The target is a PH (Pleckstrin Homology) domain-containing protein from Abyssicoccus albus.

Target sequence: MKLNELKFDELYPTEKVGPSVVGTVEYEIEGQSEYKAAYILTNERLIMNALMKDEVYQRNIPYNAIQSGFIQEDDLFLQMGEMRVKMKDIIEGDKEQFVEYLNEQLNK

Starting nanobody, numbered sequentially rather than by an antibody scheme: QVQLQESGGGLVQPGGSLRLSCAASGDISSLLAAGWYRQSPGKQRELVATINSEGSTNHVYSVKGRFTISRENAKNAWYLQMNSLKPEDTGVYYCHAFFPPFRDSWGQGTQVTVSS

Backbone model:
């Protein structure tokens, strides 16, 4: 199952899919501290699909919850309030294109 | 842990107004963004408006100038003032709360019907 794919019926009526990345997100949930995940950008939101115990969990992250995105030491970071969330080991997607698109959405 | 309850929906004529309220129970001190979404019959749920912890708002094009999201921190509540309502605004409206890094909560929805 590809984490960076969306079903046709998951999008809002005027929503268009943009860049995505697949990597490993660091955050502790239920005793597990790393998750293979995709970030998928659209013209409306960031969608995270995370693989957790062979199940995919989807989260919808409004752009208003994200202050910035950036690359540091080859890893992708999202600033979310006082928390900086790392995605490492990116295996799919163009992280520079992703960050450029994300910051464009954050500034509009 | 956080529970959201919408109120204020109803039946209104075109051109009328409604004010939706979302009351949160539980600790929302880490709330990053609050929002309103809607789902029209036969369509996907869509974003309507968001407000972040700094008070910055975003409204989708179709409601800009007609709808205003606001937040009242002392009451753990946020609101959607809906003016100049059109039949196309008919749907179930859901409030939404987003917490870092990837936790969210949804209300159960309140029906808004715009019809003569």
């Amino acid at each position: 199952m590809k984490l960076n794919e969306l079903k046709f019926d998951e999008l809002y009526p005027t929503e268009k899919v943009g860049p995505s990345v697949v990597g490993t997100v660091e955050y502790e949930i239920e005793g597990q501290s790393e998750y293979k995940a995709a970030y998928i950008l659209t013209n409306e939101r960031l969608i995270m699909n995370a693989l957790m115990k062979d199940e995919v969990y989807q989260r919808n992250i409004p752009y208003n919850a994200i202050q910035s995105g950036f690359i540091q030491e080859d890893d992708l970071f999202l600033q979310m309030g006082e928390m900086r969330v790392k995605m490492k080991d990116i295996i799919e997607g163009d992280k520079e294109q992703f960050v450029e698109y994300l910051n464009e959405q954050l500034n509009k | 842990q956080v529970q959201l309850q919408e109120s204020g929906g109803g039946l209104v004529q075109p051109g009328g107004s409604l004010r939706l309220s979302c009351a949160a129970s539980g600790d929302i001190s880490s709330l990053l963004a609050a929002g309103w979404y809607r789902q029209s019959p036969g369509k996907q749920r869509e974003l309507v408006a968001t407000i972040n912890s700094e008070g910055s708002t975003n409204h989708v094009y179709s409601v800009k100038g007609r709808f205003t999201i606001s937040r009242e921190n002392a009451k753990n509540a946020w609101y959607l003032q809906m003016n100049s309502l059109k039949p196309e605004d008919t749907g179930v409206y859901y409030c939404h709360a987003f917490f870092p890094p990837f936790r969210d909560s949804w209300g159960q929805g309140t029906q808004v019907t715009v019809s003569s």

Every structure and outcome here is a computed prediction, untested by experiment.

## Round 1: N52Y/F98Y

The template, meaning the best design so far, begins as the starting nanobody. Its N52 hydrogen-bonds to target N64, and its F98 rests against target I61, P62, A65 and M80. Does N52Y/F98Y push predicted affinity up or down?

Far down. The model finds no reliable pose, so contacts cannot tell us which replacement is responsible.

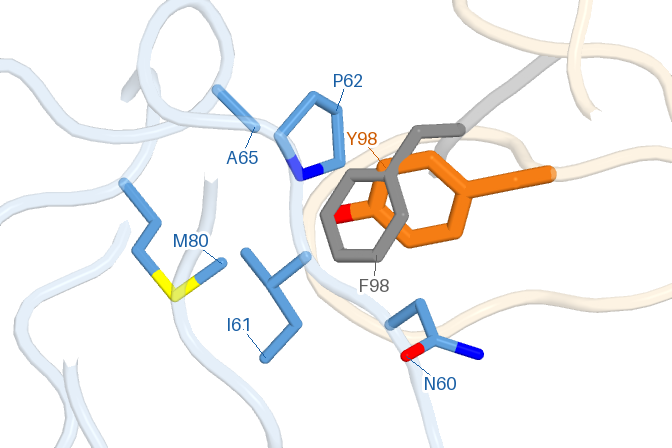
F98Y near target I61, P62, A65 and M80, with the old side chain gray, the new one orange and target residues blue. Each close-up shows one of several predicted models, with close polar atoms joined by dashes; the text counts only contacts that most of the models share.

## Round 2: S56G/F102T

The binder's S56 bonds to target N64 through its backbone, while F102 nestles among target V25, Y39, M48, I61 and V85. After S56G/F102T, does predicted binding fall?

Yes, it falls. G56 keeps the backbone bond, but T102 reaches only target M48 and R59, probably leaving the hydrophobic pocket underfilled.

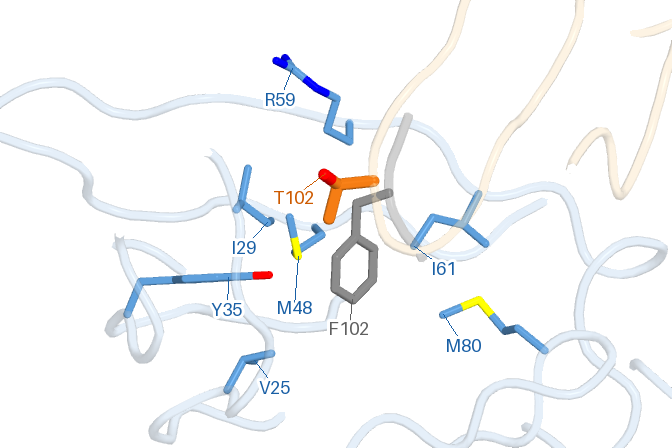
F102T near target V25, M48, R59 and I61.

## Round 3: F98G/F102L

Both CDR3 phenylalanines touch target I61 and nearby nonpolar residues. True or false: F98G/F102L is predicted to outperform the template.

False, it does far worse, with no dependable pose. Removing both rings plausibly costs too much buried surface.

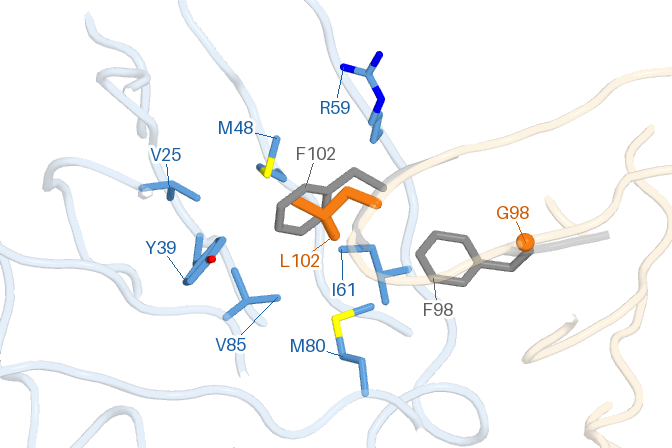
F98G/F102L near target M48, I61, M80 and V85.

## Round 4: P101F/F102H

The binder's P101 lies against target Y27 and M83, while F102 fills the pocket at target M48. Would P101F/F102H be expected to bind better or worse?

Much worse, and its placement is uncertain. Losing proline's rigidity or bringing polar histidine into a greasy pocket could each contribute.

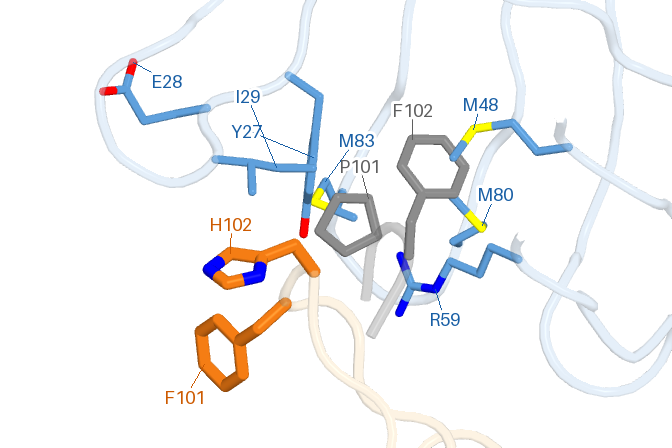
P101F/F102H near target Y27, M48 and M83.

## Round 5: N52L/N58M

In CDR2, N52 hydrogen-bonds to both the side chain and backbone of target N64, which binder N58 only grazes. Is N52L/N58M predicted to be better, worse or equivalent?

Far worse. L52 touches target N64 but has no polar group to offer, M58 makes no lasting contact, and binder S56 loses its bond. This site seems to need polar partners.

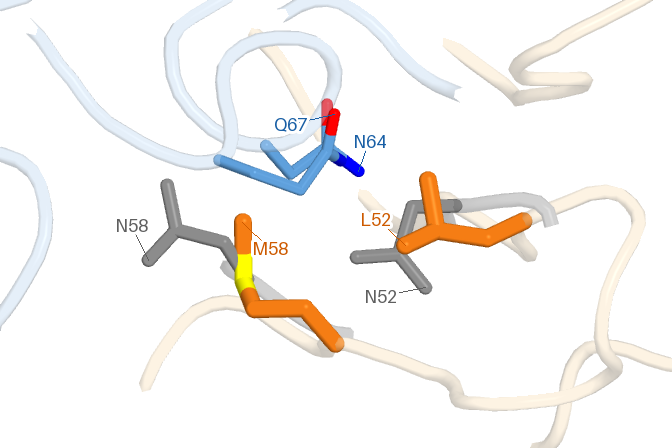
N52L/N58M near target N64 and Q67.

## Round 6: H96V/P101I

The binder's H96 brushes target P62, and P101 meets target Y27 and M83. What does H96V/P101I do to predicted binding?

It impairs it severely. No trustworthy pose emerges, leaving the cause unclear.

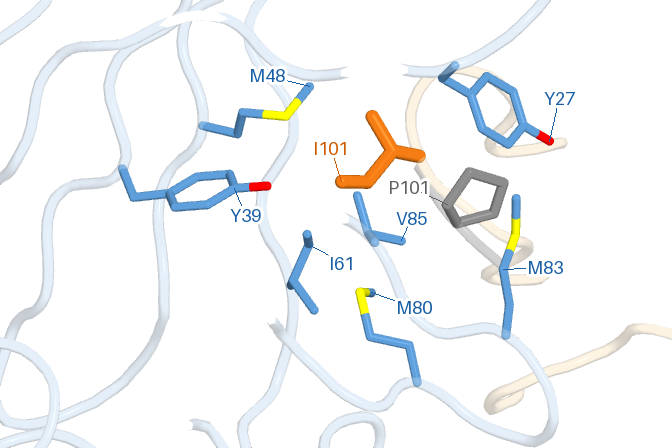
P101I near target Y27, M80 and M83.

## Round 7: F98G/F102Y

The binder's F98 covers target A65 and M80, while F102 sits between target V25, Y39 and M48. Would you expect F98G/F102Y to raise or lower modelled affinity?

It lowers it. G98 loses hold of the target, while Y102 keeps the pocket and hydrogen-bonds to target Y39. The drop is smaller than in round 3, which differs only at 102, suggesting that an aromatic ring suits this pocket better than leucine.

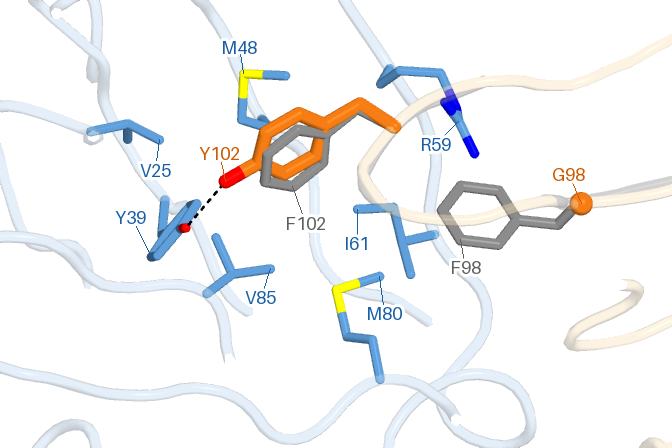
F98G/F102Y near target Y39, M48, I61 and M80.

## Round 8: A33L/P100D

In CDR1, A33 touches target A65, and in CDR3, P100 skims target M80. Does predicted binding go down after A33L/P100D?

No, it goes up, and this becomes the template. L33 spans target P62, N64 and A65. D100 hydrogen-bonds to target Y27 and lies against target M83, while binder P101 gains target M48, I61 and M80. Fuller packing and a better-seated loop may both help, though some contacts fade, including binder F98's with target P62.

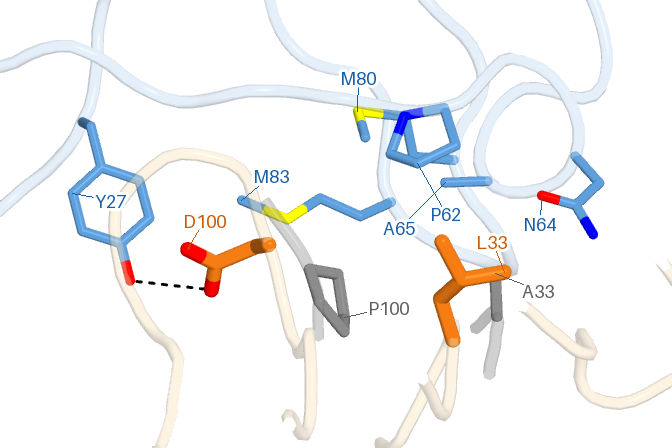
A33L/P100D near target Y27, P62, N64, A65 and M83.

## Round 9: S56L/N58K

The binder's S56 makes a backbone bond to target N64, with binder N58 just within reach of it. True or false: S56L/N58K should beat the template in the model.

True, and both replacements carry forward. L56 retains the bond, K58 settles against target N64, and binder N52 picks up a hydrogen bond there. A snugger fit around that asparagine may explain the gain.

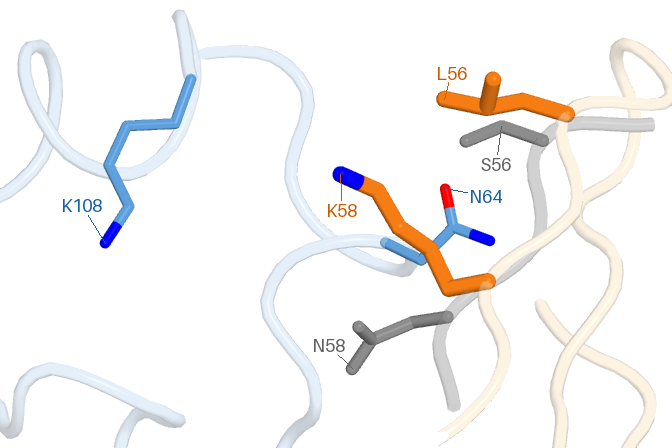
S56L/N58K near target N64 and K108.

## Round 10: L56G/K58D

The binder's L56 and K58 both meet target N64, the former through its backbone. If you ordered L56G/K58D, should you expect better or worse binding?

Better, by prediction, so it becomes the template. G56 and D58 make the same contacts as their predecessors, so these do not explain the gain. Swapping positive for negative charge near target K108 might help, but no salt bridge appears.

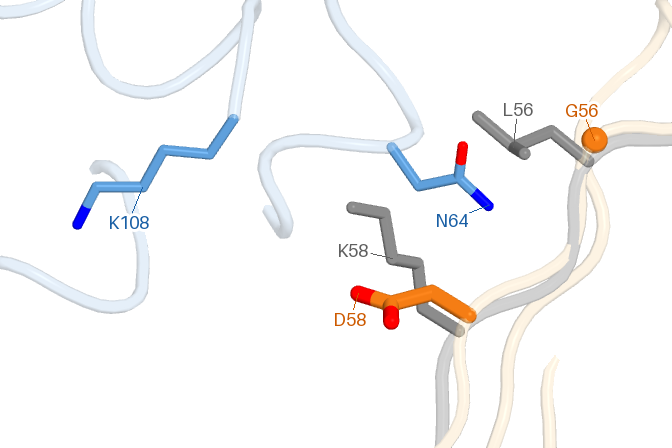
L56G/K58D near target N64 and K108.

## Round 11: L33W/T50D

The binder's L33 covers target P62, N64 and A65, and T50 hydrogen-bonds to target N64. Does L33W/T50D give a better, worse or equivalent predicted binder?

A worse one. D50 keeps a hydrogen bond, but W33 loses target N64, and binder F98 and P101 leave target I61. Tryptophan's bulk may nudge CDR3 aside, though the new charge could also matter.

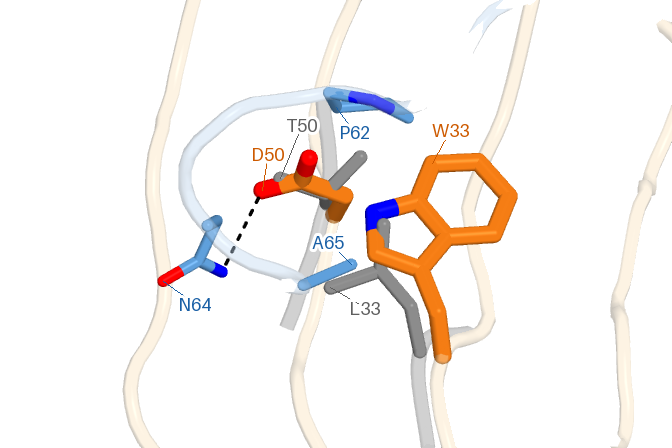
L33W/T50D near target P62, N64 and A65.

## Round 12: D100S/P101K

The binder's D100 bonds to target Y27. P101 now occupies the pocket of target M48, I61, M80 and V85, its backbone bonded to target R59. How does D100S/P101K affect modelled binding?

It weakens it greatly. S100 hardly reaches the target, and K101 lies outside the pocket, against target Y27 and I29. The cost of burying a charge likely forces the loop to shift.

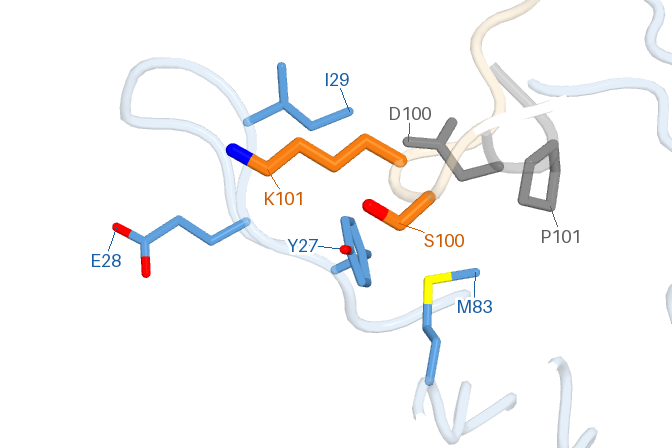
D100S/P101K near target Y27, I29 and M83, with the old binder overlaid on the new pose.

## Round 13: N52L/P101L

The binder's N52 hydrogen-bonds to target N64, while P101 sits in the pocket by target M48. Will N52L/P101L move computed affinity up or down?

Down. L101 stays in the pocket, but L52 cannot keep the hydrogen bonds, and binder G56 loses its own. The echo of round 5 points toward position 52, without isolating it.

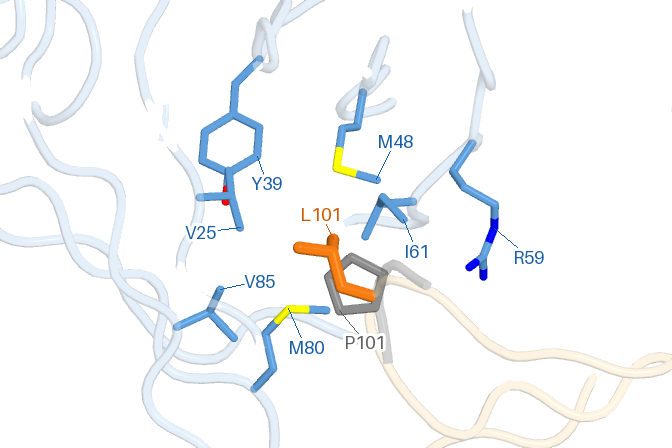
P101L near target Y39, M48, I61 and M80.

## Round 14: D100G/P101Y

The binder's D100 holds target Y27 and M83, and P101 touches target M48, I61, M80 and V85. Does predicted binding drop with D100G/P101Y?

No, it stays about level, and the template stands. G100 gives up the side-chain bond, while Y101 fills the pocket and hydrogen-bonds to target Y39, as Y102 did in round 7. Gain and loss may cancel.

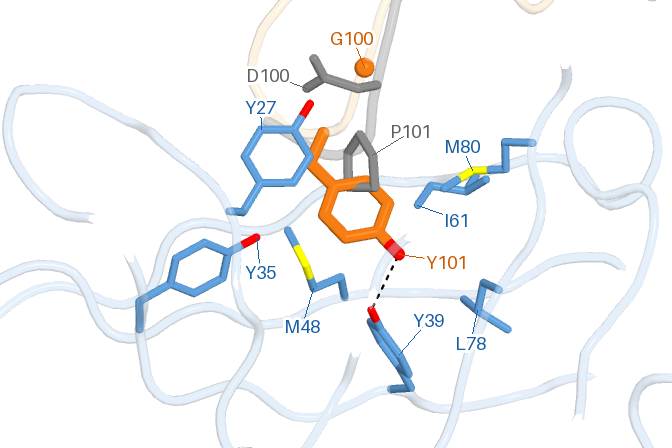
D100G/P101Y near target Y27, Y39, M48 and I61.

## Round 15: F102T/D104V

In this template, F102 lies against target V25, Y27, Y35, M48 and A50, and D104 forms a salt bridge with target R59. True or false: F102T/D104V would surpass the template's predicted binding.

False, it falls far short and has no settled pose. Losing a ring and a charge pair together probably leaves CDR3 poorly anchored.

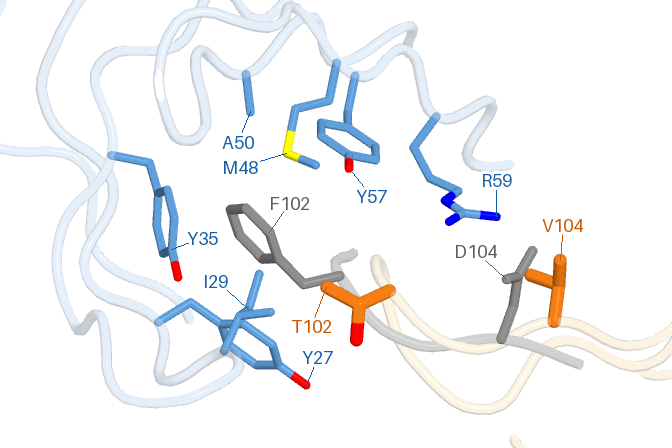
F102T/D104V near target Y27, Y35, M48 and R59.

## Round 16: N52A/E54I

The binder's N52 is bonded to target N64, while E54 only brushes target Q67. Is N52A/E54I expected to bind better or worse than the template?

Worse. I54 gains contact with target Q67, but A52 scarcely reaches target N64 and binder G56's bond disappears again. The added packing apparently cannot repay the lost hydrogen bonds.

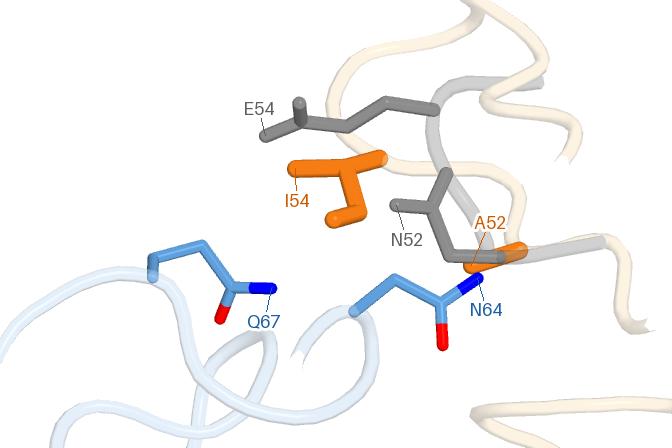
N52A/E54I near target N64 and Q67.

## Round 17: G56R/P101H

The binder's G56 bonds to target N64 through its backbone, and P101 is tucked against target M48 and I61. How would you rate G56R/P101H: better, worse or equivalent in predicted binding?

Far worse. R56 keeps the backbone bond, but H101 abandons the pocket for target Y27. Like lysine, histidine may be too polar for that site.

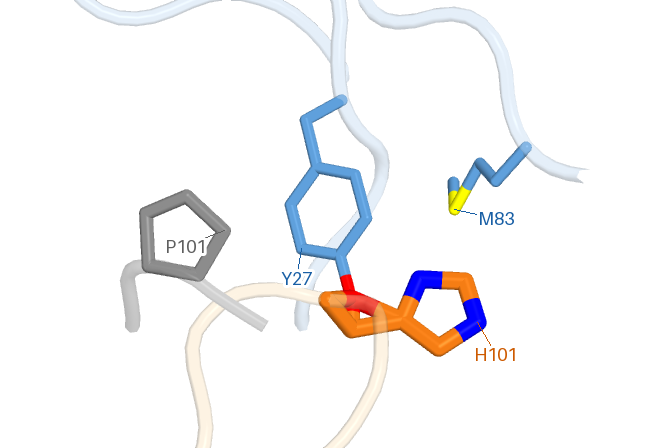
P101H near target Y27 and M83, with the old binder overlaid on the new pose.

## Round 18: F102L/R103M

The binder's F102 meets target V25, Y27, Y35, M48 and A50, while R103 lightly touches target Y27 and R59. What does F102L/R103M do to computed binding?

It impairs it. M103 stays peripheral, and L102 trades target V25 and A50 for target M52 and a backbone bond to target R59. Leucine likely matches this surface less well than a flat ring.

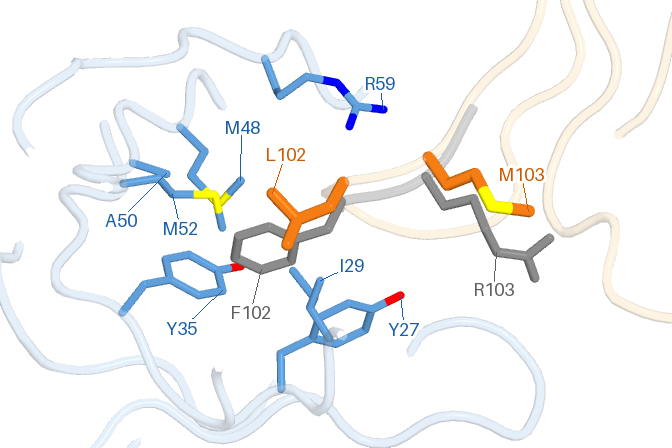
F102L/R103M near target Y27, Y35, M48 and A50.

## What the target wants

The best design comes from round 10 and carries A33L/S56G/N58D/P100D. It has a confidently modelled interface and is predicted to bind far better than the start.

Final sequence: QVQLQESGGGLVQPGGSLRLSCAASGDISSLLLAGWYRQSPGKQRELVATINSEGGTDHVYSVKGRFTISRENAKNAWYLQMNSLKPEDTGVYYCHAFFDPFRDSWGQGTQVTVSS

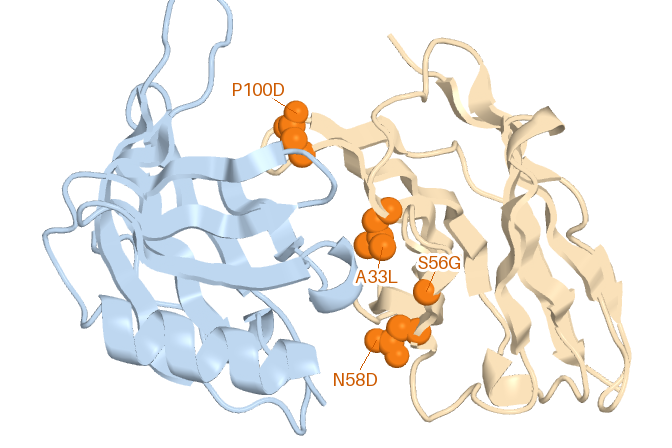
The final complex, with the target pale blue, the binder pale orange and side chains that differ from the start as orange spheres.

Around target N64, the predictions favor a polar network from binder T50, N52 and the backbone of 56, with aspartate at 58 and a medium-sized hydrophobic residue such as leucine at 33.

On the target's hydrophobic face, they favor aromatic rings at binder 98 and 102, with proline at 101 filling the pocket of target M48, I61, M80 and V85. Tyrosine at 101 ties when paired with glycine at 100. At the rim, binder D100 bonds to target Y27 and binder D104 pairs with target R59.

Because replacements came in pairs, individual credit remains tentative. Still, the predictions argue against replacing the binder's N52, shrinking F98 or F102, putting lysine or histidine at 101, or combining tryptophan at 33 with aspartate at 50.